# Shaping a nanobody against a Gaiavirus minor tail protein

The starting design was a nanobody (VHH) that could not be placed reliably anywhere on its target, a minor tail protein from Gaiavirus, or possibly one domain of it. All structures and outcomes below were computational predictions, and none was checked by experiment.

Target sequence: MRTRTLEVIAPITPDMEVDVLRWLNRESFEIMAEDRGLMVIDYIETELDPKTISRESRELMPDARWVEFKVVCKYQPEIEELLNQHLGRQDD

Starting nanobody: QVQLVESGGGLVQAGDSLTLSCAASGRTLSLYPMGWFRQHPGKEREFVASIGIGGGPTYYADSVKGRFTISRDDVKNMVYLQMNSLKPEDTAVYYCAASESFNFLLLSSDADYWGQGTQVTVSS

In silico complex, binder last:
């Protein structure tokens, strides 16, 4: 079994927070990961410093807090090339 | 591969409504963040609306908030843009776009797939 980390960065505005987090949660990511042959083994939410977000993105969503969702997955080595085609290659 | 085909554009009067549709084929739409962008004559494509993985959260450019609604139907593999209270400044070619990443589709540089575009013209 190999390990792969999926990283999603999403803006969350105050007026949309309940609706956004209804979709961005461990269960939702588990469903999407399973469709790709990935088994979720860890799930981490981190609020990002706005300075790490591009000026263009911050100007588009000025009231948002930015959250990084790290989803750590296990998968069979046989699907590595399929995952690279869909999710991009991992370094190392 | 993902193929995207827009439809529903046309000529309308200010104050009218239109619904744009985007048919996706090749892969399940629920695997991709989707969005609508528009291009005014002589300008770069600009963000209009975005909808996240699984029909999740929606985001809108300030210029369209309250007037436009993005939605998706993963069973039909469709994404929609409902445009209400149209204004002459909404005149543009509208593009459906998708990203292969789990990031939300907010910038045109993040899109991996594009439709051909559909013209929307709003006259005074």
């Amino acid at each position: 079994m190999r390990t792969r980390t999926l990283e999603v960065i999403a803006p969350i505005t105050p007026d949309m927070e309940v609706d956004v987090l209804r979709w961005l949660n461990r269960e939702s990511f588990e469903i999407m990961a399973e469709d790709r042959g990935l088994m979720v083994i860890d799930y981490i939410e981190t609020e990002l410093d706005p300075k790490t977000i591009s000026r263009e993105s911050r100007e588009l969503m000025p009231d948002a807090r930015w959250v990084e969702f790290k989803v750590v997955c296990k998968y069979q080595p046989e699907i590595e090339e399929l995952l690279n085609q869909h999710l991009g290659r991992q370094d190392d | 591969q993902v193929q995207l085909v827009e439809s529903g554009g046309g000529l309308v009067q200010a104050g009218d409504s239109l619904t744009l549709s985007c048919a996706a084929s090749g892969r399940t739409l629920s695997l991709y963040p989707m969005g609508w962008f528009r291009q005014h004559p002589g300008k770069e494509r600009e963000f209009v609306a975005s909808i996240g993985i699984g029909g999740g959260p929606t985001y809108y450019a300030d210029s369209v908030k309250g007037r436009f609604t993005i939605s998706r139907d993963d069973v039909k593999n469709m994404v929609y843009l409902q445009m209400n209270s149209l204004k002459p400044e909404d005149t543009a070619v509208y593009y459906c776009a998708a990203s292969e990443s789990f990031n939300f589709l907010l910038l045109s540089s993040d899109a991996d797939y594009w439709g051909q575009g559909t013209q929307v013209t709003v006259s005074s």

Residues were numbered sequentially along each chain, without an antibody numbering scheme. Every replacement was made in the nanobody, and each mutant was compared with the baseline, the best design up to that point.

## Positions across the three binding loops

The first mutant carried I53K in CDR2, where the isoleucine had no assignable contacts. It ranked better and became the baseline. K53 lay against target M32, perhaps using the hydrocarbon part of its side chain, although that contact alone hardly explained why the nanobody now found a position.

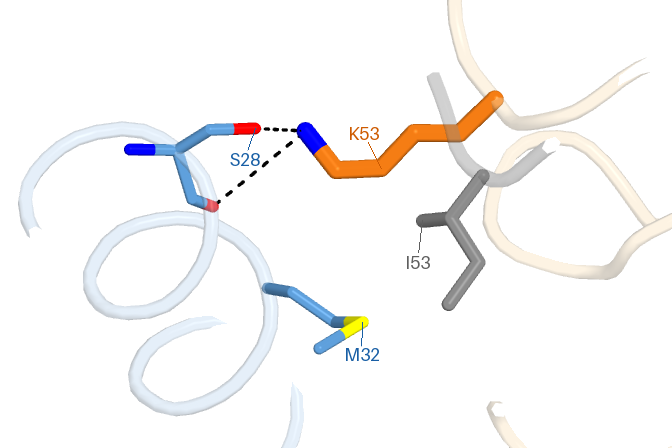
I53K near target S28 and M32, with the old side chain in gray, the new one in orange and target residues in blue. The close-ups each come from a single predicted structure, whose polar contacts are dashed; some don't hold up in repeat predictions, and the text doesn't count them.

S101G removed a CDR3 side chain that had no consistent partner on the target. Predicted affinity fell, and the nanobody's placement became uncertain again. Glycine allows more backbone conformations than serine, so it may have loosened the loop.

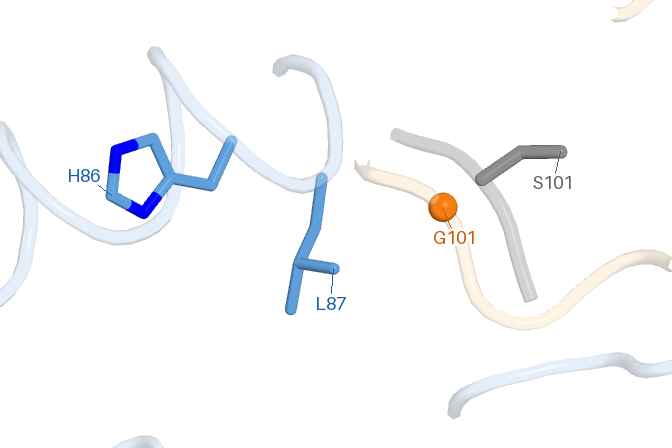
S101G, shown with target H86 and L87.

In CDR1, Y32D put a short acid in place of a ring that grazed target H86. This mutant ranked worse and had no dependable binding position. So faint a contact explained little; the tyrosine may instead have supported the neighboring loops.

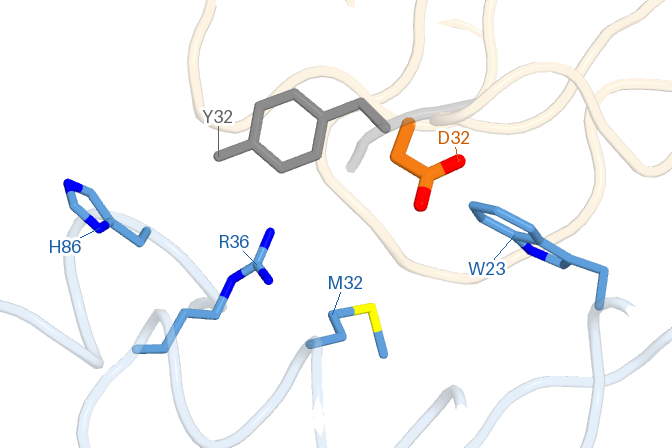
Y32D beside target W23, M32, R36 and H86.

P57T replaced a CDR2 proline that rested on target W23. Predicted affinity dropped, and no clear arrangement of the complex emerged. Proline restrains the backbone and sits well against aromatic rings, and threonine probably did neither as well.

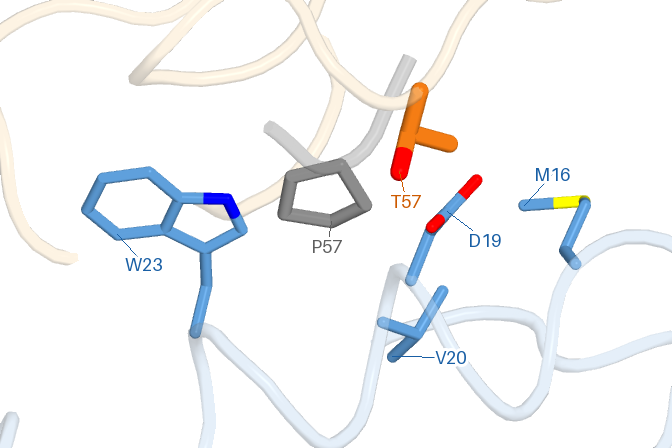
P57T with target M16, D19, V20 and W23.

G54L, P57W and Y59W together enlarged CDR2. G54 had brushed target W23 and P57 had leaned on it, while Y59 had hydrogen-bonded to the backbone of target P11 and contacted target P11, M16 and M61. The combination ranked far worse and could not be positioned with confidence. Crowding was a plausible cause, but no single replacement could be blamed.

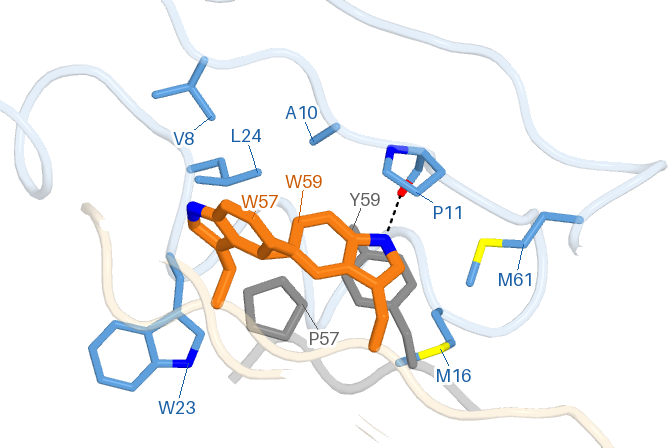
Y59W and P57W among target residues including P11, M16, W23 and M61.

## CDR3 at the target strand and CDR1 at the helices

F104P, made on the I53K baseline, exchanged a CDR3 phenylalanine that touched target A10 and L24. Predicted affinity rose sharply, and the replacement was carried forward. P104 kept only the A10 contact, and nanobody L106 left target W66. However, nanobody L105 gained target P11 and L60, and nanobody R27 formed a hydrogen bond to the backbone of target Q85. Proline probably favored a loop shape that seated its neighbor L105 on a hydrophobic patch.

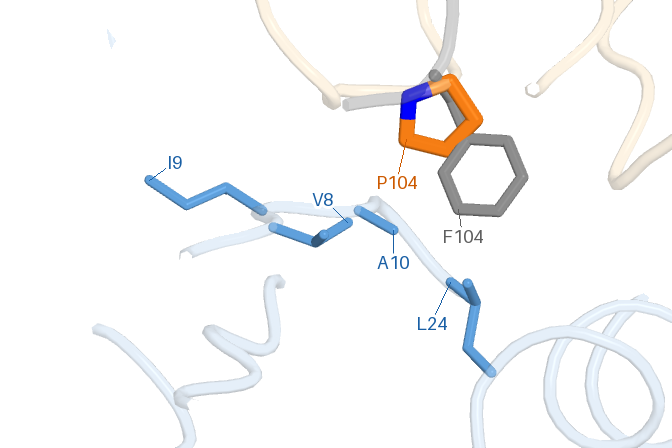
F104P next to target V8, I9, A10 and L24.

The next mutant combined L31Y, the reversion K53I and L107S. L31 had touched target R36, H86 and L87, K53 had touched target M32, and L107 had lain against target E56 and S57. It ranked better, so all three joined F104P in the baseline.

Y31 kept the leucine's partners, I53 only skimmed target M32 and R36, and S107 stayed against target E56. The backbones of nanobody S30 and S109 gained hydrogen bonds to target R36 and E56, respectively, and nanobody L105 reached target S57. Tyrosine may have offered arginine and histidine a broader face, and serine may have suited the acidic surface, but their contributions were not separated. Lysine at 53 was evidently not required in this setting.

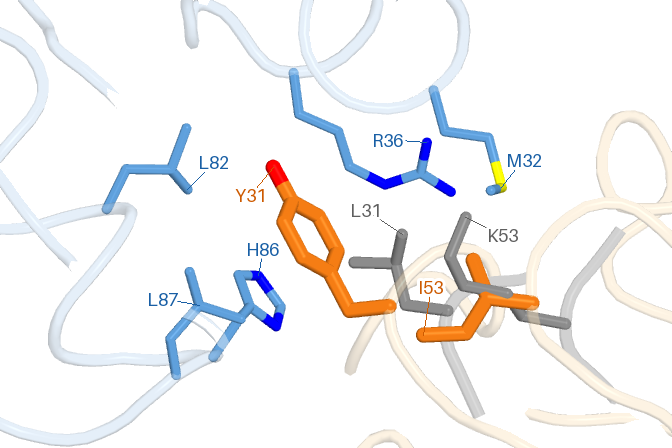
L31Y and K53I with target M32, R36, L82, H86 and L87.

## CDR2 and the surface around target W23

Y31L, P57I and S101G were then made together. Y31 had contacted target R36, H86 and L87, P57 now sat against target V20, W23 and L24, and S101 still lacked a regular partner. Predicted affinity fell steeply. L31 only grazed target D35 and R36, I57 kept the proline's partners, and G101 found none. Nanobody F102 gained target V8, M32 and R36, but nanobody S30 and S109 lost their hydrogen bonds to the target, suggesting a disturbance across several loops.

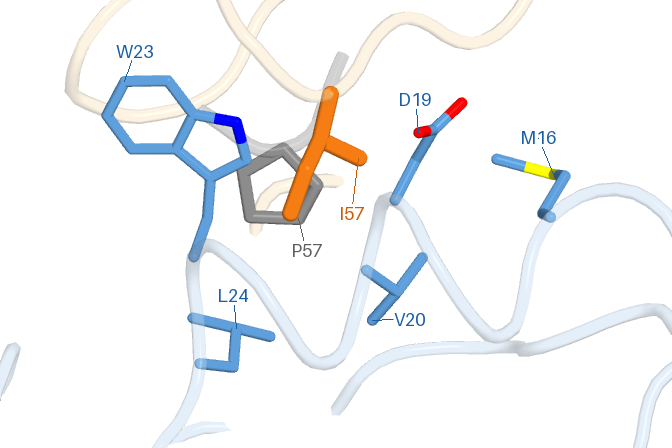
P57I, shown with target M16, D19, V20, W23 and L24.

P57I alone isolated the replacement facing target V20, W23 and L24. It ranked far worse. Isoleucine touched the same residues, while nanobody I53 settled against target M32 and nanobody F102 gained target V8. The contacts did not explain the loss, which may have reflected the missing backbone restraint of proline.

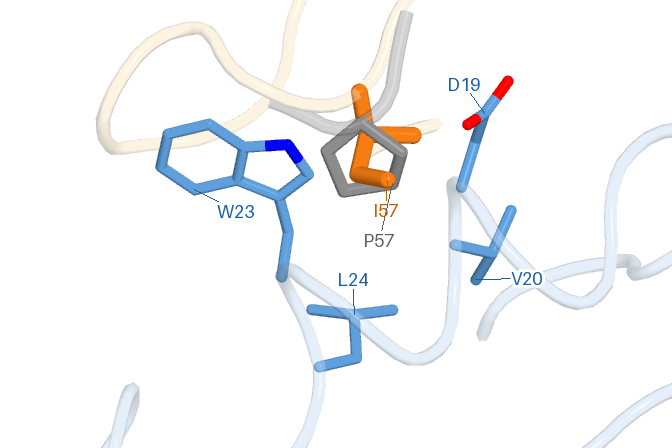
P57I beside target D19, V20, W23 and L24.

Another mutant joined P57I, at that same hydrophobic surface, with S101G at the partnerless serine and S107L beside target E56. It ranked worse than the baseline, though less severely than P57I alone. I57 additionally reached target M16 and D19, the G101 backbone hydrogen-bonded to target R36, and L107 stayed on target E56. Nanobody I53 and F102 gained hydrophobic contacts, but nanobody S30 lost its bond to target R36, and nanobody L105 left target S57 and L60. The new contacts may have compensated only in part.

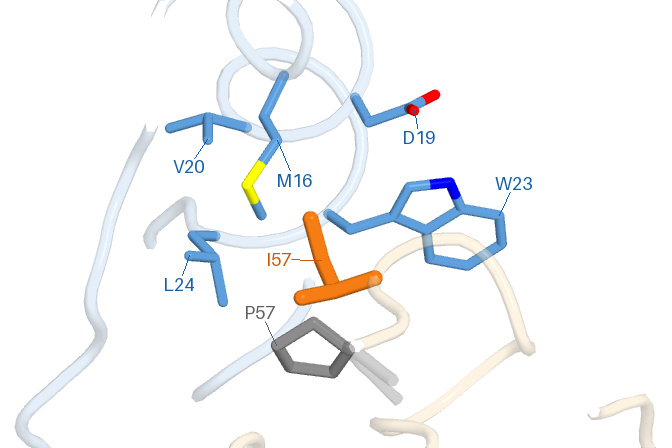
P57I against target M16, D19, V20, W23 and L24.

G55F, Y59I and S107R altered a glycine that brushed target W23, the tyrosine lying against target P11, M16 and M61, and the serine at target E56. Predicted affinity fell a long way, and the nanobody no longer had a well-defined position. Isoleucine could not reproduce tyrosine's side-chain hydrogen bonding, although added bulk at 55 or 107 could also have been responsible. Placing a positive charge near target E56 did not rescue the combination.

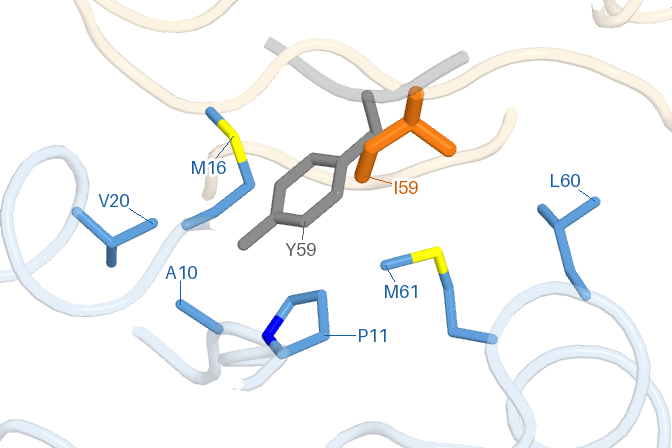
Y59I among target A10, P11, M16, V20, L60 and M61.

## CDR3 and its CDR2 neighbors

G55M, P104A and S108H came as a set. G55 had lightly touched target W23, P104 had rested on target A10, and S108 had hydrogen-bonded to target E56 through both backbone and side chain. The mutant ranked far worse. M55 lay against W23, and A104 kept A10 while adding a backbone-to-backbone hydrogen bond with target I9, but H108 scarcely reached E56. Nanobody L105 lost target P11 and S57 as its neighbor L106 moved onto target P11 and M61, and nanobody S30 lost its hydrogen bond. A shifted CDR3 and the missing bonds may both have contributed.

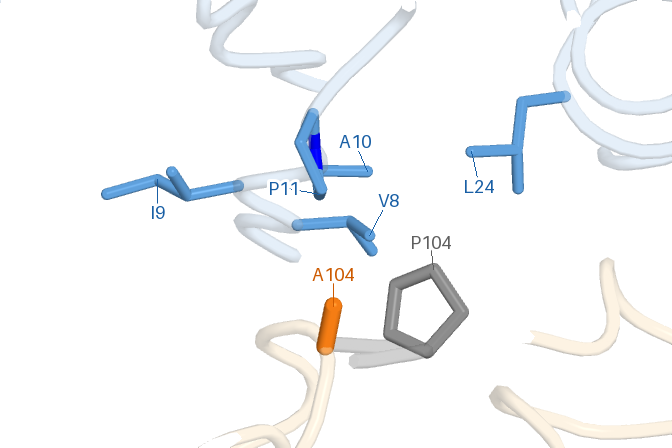
P104A with target V8, I9, A10, P11 and L24.

S101G was tried alone on this baseline, where the serine still made no lasting target contact. A large fall in predicted affinity followed. G101 made no lasting contact either, yet nanobody L105 lost target P11, S57 and L60, with nanobody L106 taking over P11 and L60. The serine therefore seemed to help shape the loop from within.

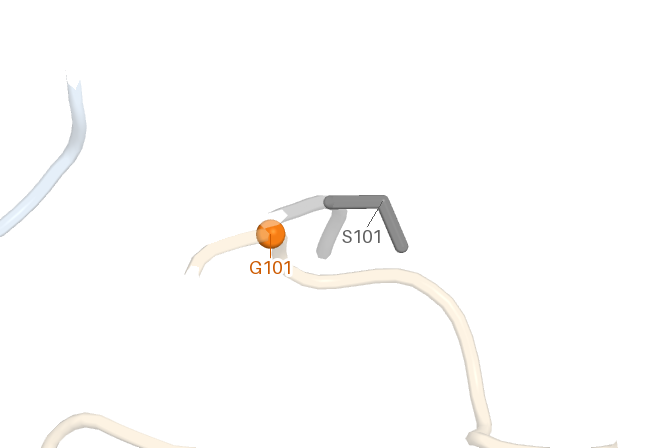
S101G, with no target residue close enough to be drawn.

P104Y put an aromatic ring where proline touched target A10. The result ranked far worse. Y104 reached target V8, A10 and L24, but nanobody L105 again lost target P11, S57 and L60, while nanobody L106 gained target P11 and W66. This resembled the earlier arrangement with phenylalanine, suggesting that position 104 mattered more for placing L105 than for its own contacts.

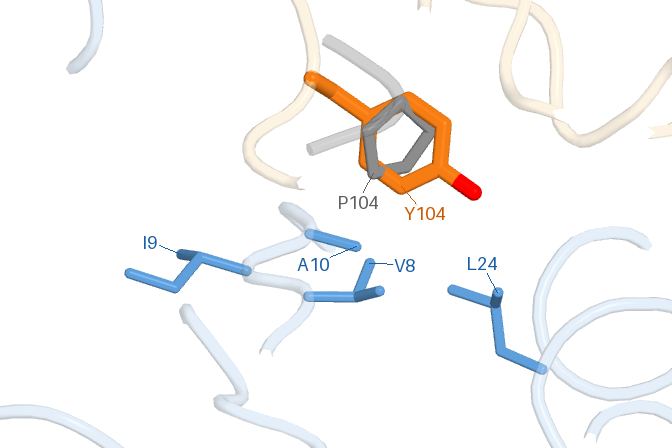
P104Y beside target V8, I9, A10 and L24.

P57L offered leucine in place of the proline on target V20, W23 and L24. Predicted affinity dropped heavily. L57 touched target D19 and L24 but had left V20 and W23. As with isoleucine, hydrophobicity apparently could not substitute for proline's compact, rigid ring.

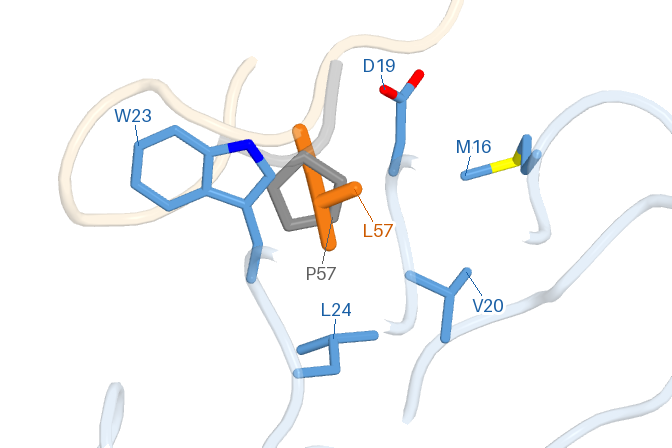
P57L near target M16, D19, V20, W23 and L24.

F102I, N103Y and S107D all lay in CDR3. F102 had contacted target L6 and L87, N103 had lain against target I9 and hydrogen-bonded to its backbone, and S107 had touched target E56. This mutant ranked far worse, with no trustworthy placement. Disrupted strand contacts and repulsion between D107 and target E56 were both plausible causes, and they could not be told apart.

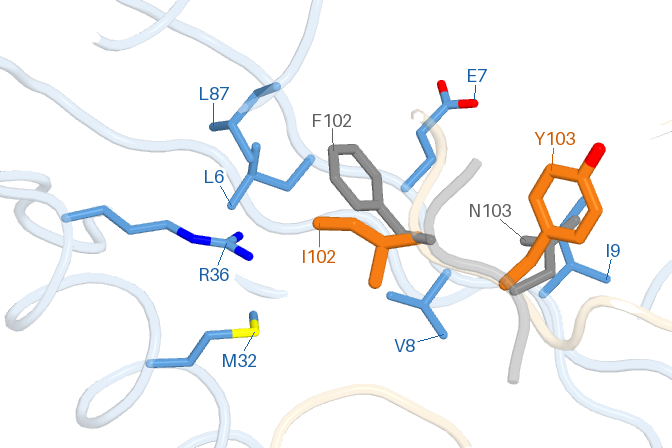
N103Y and F102I with target residues including L6, V8, I9 and L87.

## The interface as a whole

The best design differed from the start by L31Y, F104P and L107S, with position 53 back at isoleucine. It ranked far better than the starting nanobody, and its interface was predicted with confidence.

Final nanobody: QVQLVESGGGLVQAGDSLTLSCAASGRTLSYYPMGWFRQHPGKEREFVASIGIGGGPTYYADSVKGRFTISRDDVKNMVYLQMNSLKPEDTAVYYCAASESFNPLLSSSDADYWGQGTQVTVSS

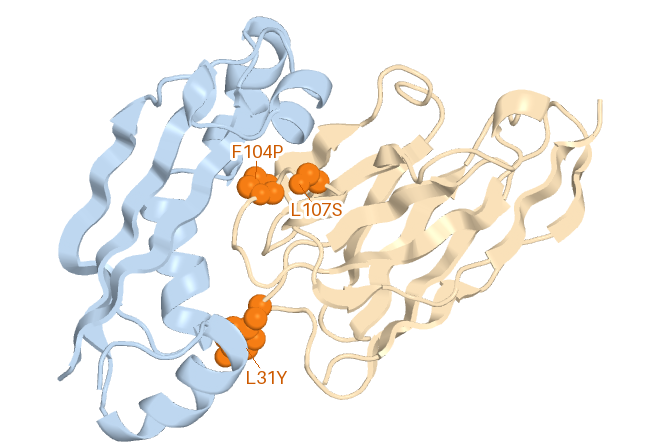
The final complex, with the target in pale blue, the nanobody in pale orange and the side chains that differ from the start as orange spheres.

The predictions favored a binder whose loops held a particular shape. The clearest evidence, from single replacements, supported proline at 57 against target V20, W23 and L24, proline at 104 against target A10, and serine over glycine at 101. The latter two appeared to keep the hydrophobic nanobody L105 on target P11, S57, L60, M61 and W66.

Other preferences were less certain, because they rested on combined replacements or on contacts alone. Aromatic side chains suited position 31 near target R36, H86 and L87, position 102 near target L6 and L87, and framework position 47 near target L60. Nanobody R27, Y59 and N103 supplied hydrogen bonds to the target backbone at Q85, P11 and I9, respectively, while small, polar serines at 107 to 109 surrounded target E56.

The predictions disfavored replacing either proline, putting glycine at 101 or aspartate at 32, and combinations that added bulk to CDR2 or removed hydrogen-bonding side chains. Extra contacts did not pay when they came with L105 displaced from its patch.